# A nanobody against Pedobacter RteC

The nanobody covers a patch of helices and loops on the RteC protein of Pedobacter, where nonpolar side chains lie among polar and charged ones. All structures and binding effects described here are computed predictions, not measurements.

Target sequence: MMKTTYQYVPVTDRPDRLSILADRCLEHVLRQMENKAESSSEDHRIRVVFSVDVLAYFFKLLHKSGALDSGPLTQLMEAISKNFVTKGLGQNFISPYSLTTKYKQVVQGTARTVRALLAKMLKQLDDEFELI

Starting nanobody: QVQLVQSGGGLVQAGGSLRLSCAASVRGYTILLMGWYRQAPGKQRELVADIIDEDNIHYADSGKGRFTISRDNAKNTVYLQMNRLKPEDTAVYYCHAGILSPDSPNAWGQGTQVTVSS

Residues are numbered sequentially along each chain, not by an antibody scheme. Each step makes replacements in the binding loops (CDR1, CDR2 and CDR3) of the best design so far and is compared with that design.

## CDR1 and CDR3 across the target's helices and loops

Does binding get worse or better with L32M and P105T? Better, the prediction says. In CDR1, the longer methionine keeps leucine's contacts with target A116 and L117 and also reaches T113 and K120. In CDR3, threonine gives up proline's contact with target T110 and a backbone hydrogen bond to T113, but brings a hydroxyl group and hydrogen-bonds to target S51 and D53. Binder H96 and N106 also gain contacts. Either replacement could be responsible, and both are carried forward.

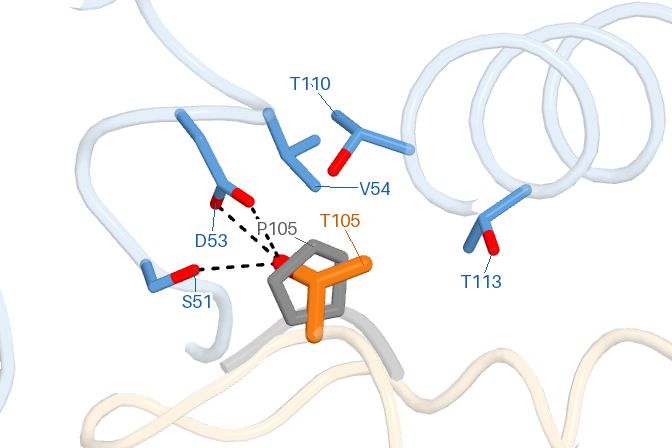
P105T, with the old side chain gray, the new one orange, and target S51, D53, V54, T110 and T113 blue. These views use one predicted model apiece and draw its polar contacts as dashes; some don't hold up in repeat predictions, and the text doesn't count them.

Do P102Q and N106T raise predicted binding? They don't; they lower it sharply. Binder P102 rests against target K87, while binder N106 touches target G109 and hydrogen-bonds to T110. The variant cannot be placed reliably. Losing proline's ring may loosen CDR3, and threonine may fall short of asparagine's partners.

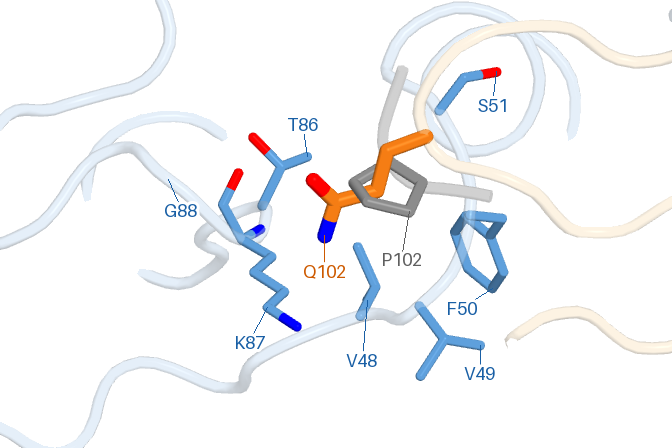
P102Q beside target V49, F50 and K87.

What happens to binding with M32W and S101W? It is predicted to get much weaker. Binder M32 lies against the target helix from T113 to K120, and binder S101 pairs its backbone with that of target V49 and S51. No dependable complex emerges, perhaps because tryptophan is too bulky for one or both sites.

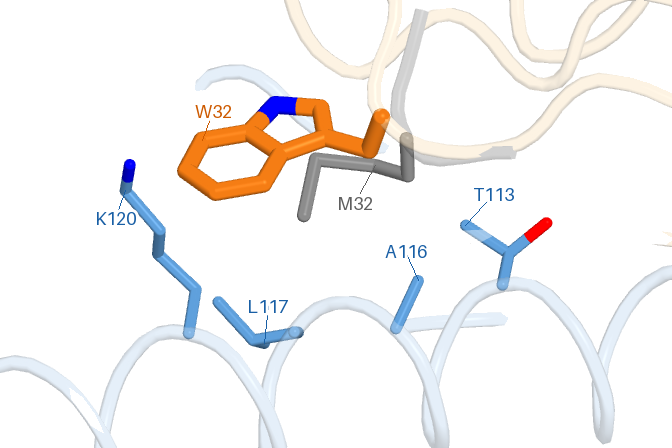
M32W beside target T113, A116, L117 and K120.

True or false: would G98Y and P102F boost affinity? False; expected affinity falls steeply. Binder G98 only grazes target T113, and a tyrosine there may lack room. Phenylalanine, meanwhile, removes the rigid proline beside target K87. These are inferences, since the variant's position is uncertain.

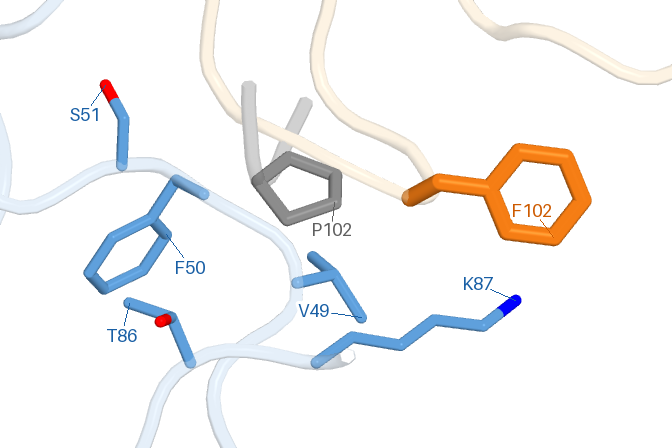
P102F overlaid on the earlier design's pose, near target V49, F50 and K87.

## Around target R112 and the V49 to S51 loop

How would you sum up the effect of L33K and D50P? Greatly reduced binding is predicted. Binder D50, in CDR2, forms a salt bridge with target R112, which binder L33 also touches. The new contacts are unresolved, but removing a negative charge and adding a positive one beside arginine is probably unfavorable.

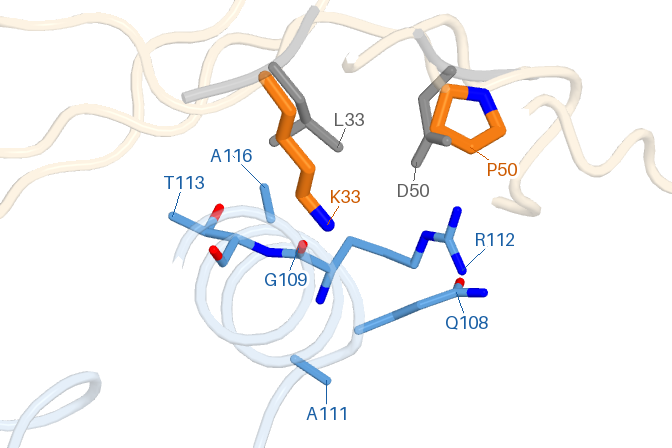
L33K and D50P overlaid on the earlier design's pose, near target R112, T113 and A116.

Is binding worse or better with H58G and S101F? Far worse, by prediction. Glycine removes the binder histidine that leans on target R112, and phenylalanine may crowd the backbone pairing with target V49 and S51. There is no trustworthy structure against which to check either idea.

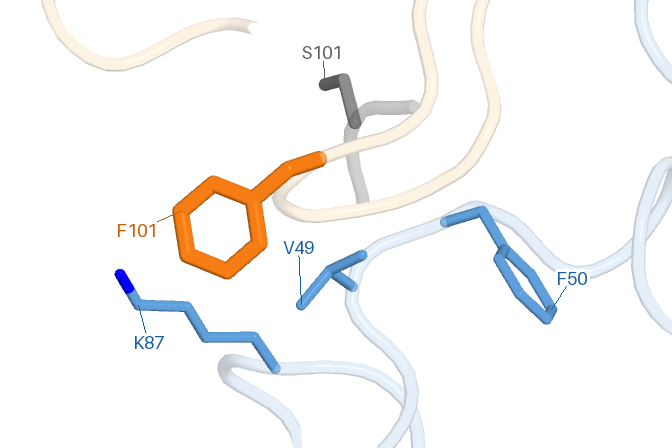
S101F overlaid on the earlier design's pose, near target V49, F50 and K87.

Do L100R and P102R raise binding? They don't; computed binding drops a long way. The binder loses nonpolar side chains that meet target F50 and K87, respectively, and finds no convincing placement. The added positive charges may be repelled by that lysine.

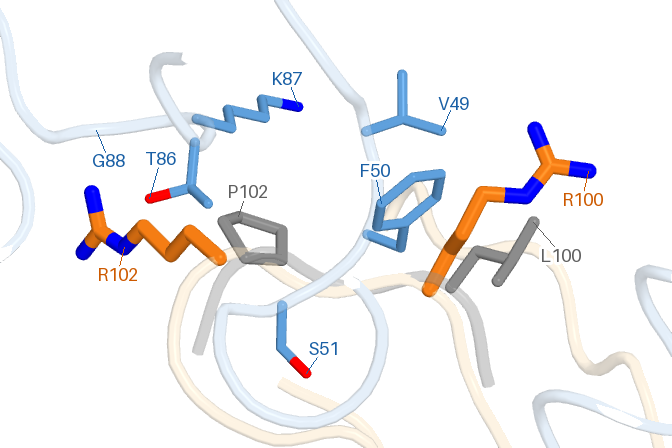
L100R and P102R beside target V49, F50 and K87.

What happens if we go with M32L and P102D? Modelled binding gets much weaker. Leucine keeps only target L117 among methionine's partners. Aspartate still touches target K87 and adds hydrogen bonds to the target backbone at V49 and G88. The contacts alone do not explain so large a loss, and new hydrogen bonds evidently do not guarantee a gain.

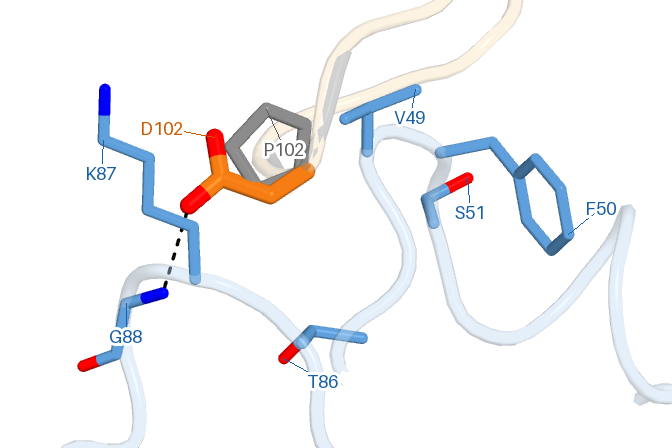
P102D beside target V49, K87 and G88.

Is it true that D50E and S101T boost affinity? No; predicted affinity goes far down, leaving the binding geometry unclear. Both replacements look mild, but glutamate's extra length may misalign the salt bridge to target R112, and threonine's branch may disturb the pairing with target V49 and S51.

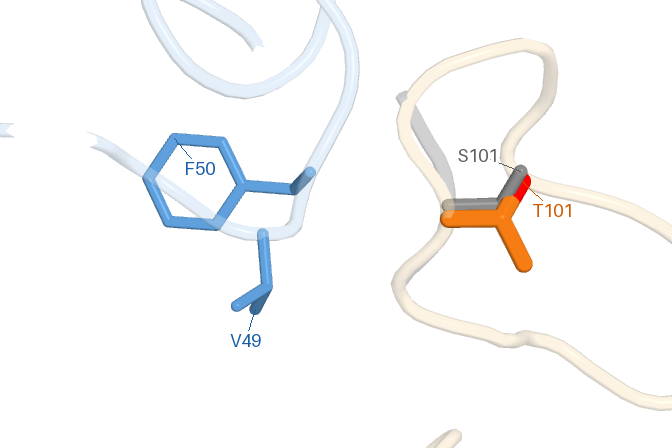
S101T beside target V49 and F50.

## The target helix around A116 and the CDR3 contacts

What is the consequence of L33I and I52Y? Enhanced binding, as modelled. Isoleucine keeps leucine's partners, target R112, T113 and A116. In CDR2, tyrosine retains the contact with target A116 and extends to A119 and K120. Its broad ring plausibly suits the low surface that alanines offer, though this step does not separate the replacements. Both join the best design so far.

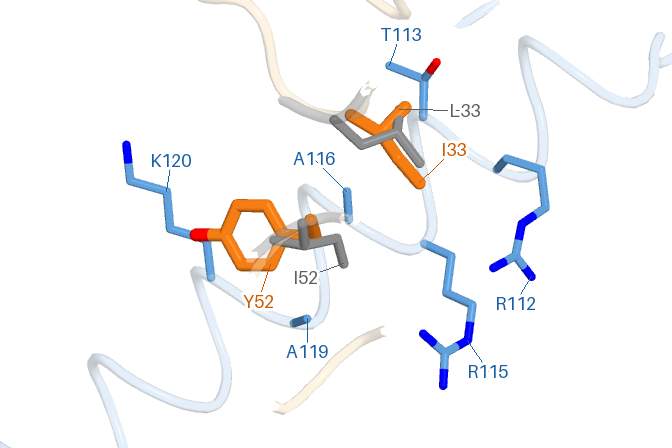
L33I and I52Y beside target R112, T113, A116, A119 and K120.

Does binding get worse or better with N56A and L100V? It is expected to get much worse. Alanine loses asparagine's faint touch on target R115 and A119, while valine keeps target F50 and adds V49. Elsewhere, binder Y37 gains target Q108, and binder Y52 loses target K120. These modest shifts do not clearly account for the drop.

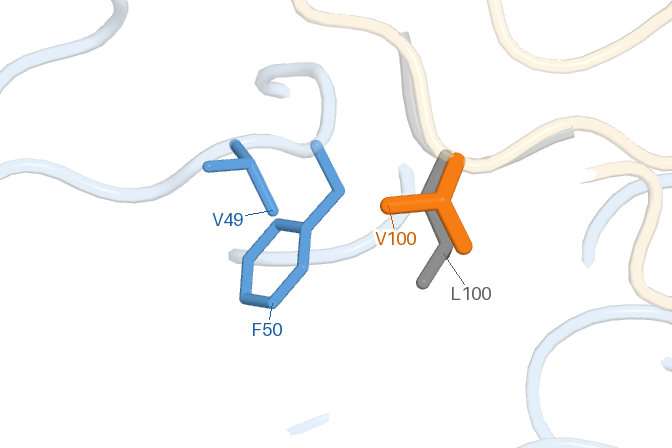
L100V beside target V49 and F50.

Do G98N and P102T raise predicted binding? No, they lower it greatly. The variant has no well-defined seat on the target. The glycine near target T113 and the proline against target K87 may set a CDR3 shape that other residues hold poorly.

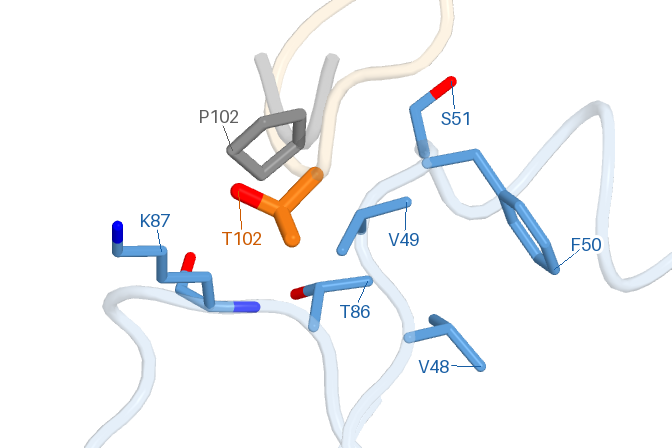
P102T overlaid on the earlier design's pose, near target V49, F50 and K87.

What happens with M32L and I33L? Nothing really; predicted binding is roughly unchanged, and the best design so far stays. Binder position 32 loses target T113 and K120, and position 33 loses T113, but both still meet A116. Since this restores the starting CDR1, binder T105 and Y52 probably supply most of the earlier gains.

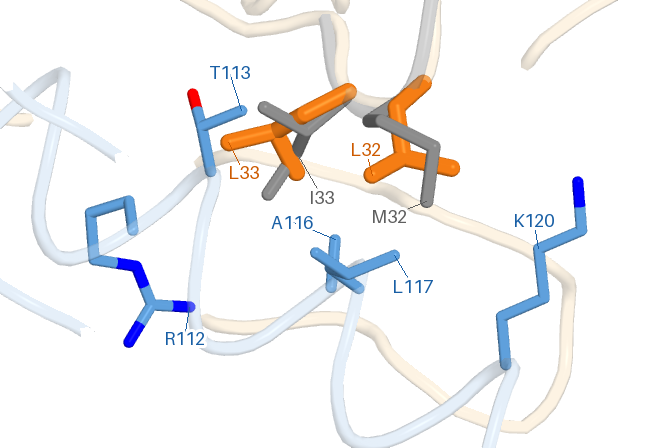
M32L and I33L beside target R112, T113, A116, L117 and K120.

True or false: would Y52F and P102L boost affinity? False; computed affinity falls heavily. Phenylalanine keeps tyrosine's contacts with target A116, A119 and K120, and leucine touches target V49 as well as K87. The contacts offer no explanation; the missing hydroxyl or the lost proline rigidity might matter.

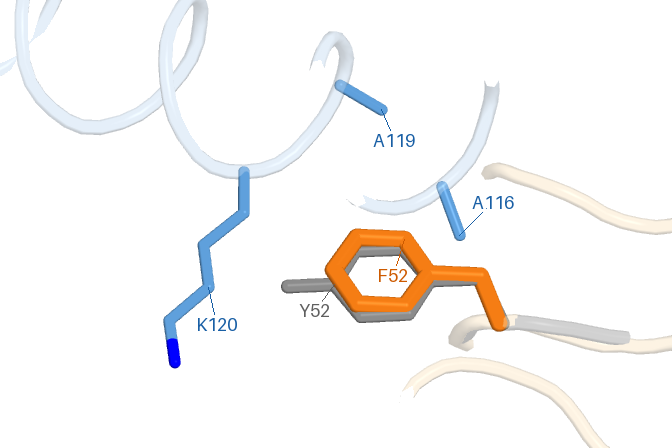
Y52F beside target A116, A119 and K120.

How would you sum up M32L with T105D? Strongly reduced binding is predicted, with no reliable placement. Leucine at binder position 32 is tolerated alongside I33L, so suspicion falls on aspartate. It puts a negative charge where threonine hydrogen-bonds to target S51 and the likewise negative D53.

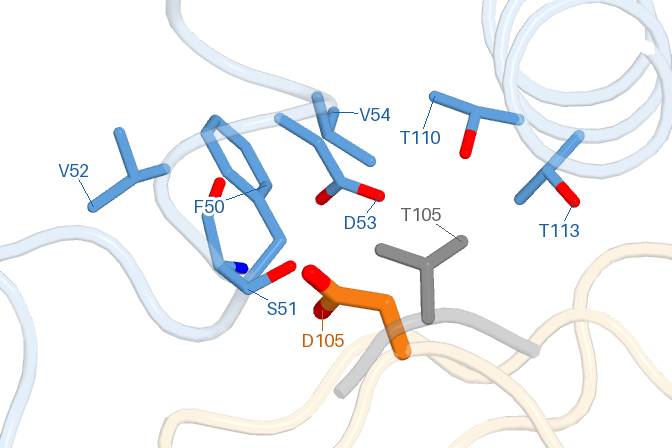
T105D overlaid on the earlier design's pose, near target S51, D53 and V54.

Is binding worse or better with I33E and P102H? Far worse, in the prediction, and the new contacts cannot be determined. Glutamate might seem a match for target R112, but it replaces a nonpolar group that also covers target T113 and A116, where burying a charge could be costly. Histidine also displaces the proline beside target K87.

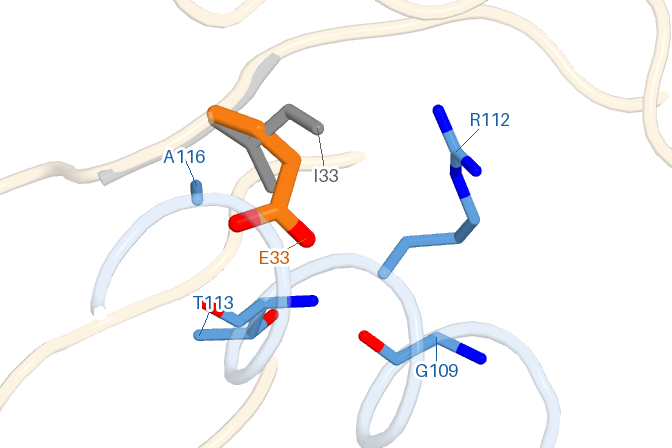
I33E overlaid on the earlier design's pose, near target R112, T113 and A116.

## The whole interface

The best design overall carries L32M, L33I, I52Y and P105T. It has a confidently modelled interface and is predicted to bind far better than the starting nanobody.

Its sequence: QVQLVQSGGGLVQAGGSLRLSCAASVRGYTIMIMGWYRQAPGKQRELVADIYDEDNIHYADSGKGRFTISRDNAKNTVYLQMNRLKPEDTAVYYCHAGILSPDSTNAWGQGTQVTVSS

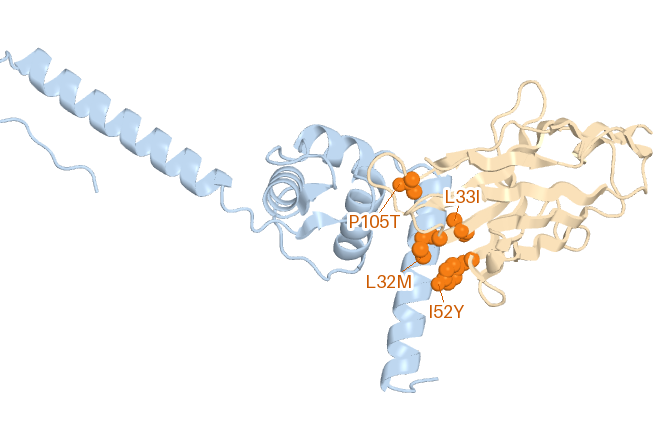
The final complex, with the target pale blue, the binder pale orange and the side chains that differ from the start as orange spheres.

Along the target helix from R112 to K120, the predictions favor medium-sized nonpolar side chains at binder positions 32 and 33, and tyrosine at 52. Binder D50 supplies the negative charge for target R112, with binder L47 and H58 against the same arginine.

In CDR3, they favor the small, neutral, hydrogen-bonding T105 facing target S51 and D53. They also favor keeping the binder's compact G98 and S101, nonpolar L100, rigid P102 and polar N106. Every variant lacking P102 fares much worse, although each also carries another replacement.

With the same caution about paired replacements, the predictions argue against bulky rings at binder positions 98 and 101, charges at 33, 100 and 105, and giving up the proline even for extra contacts.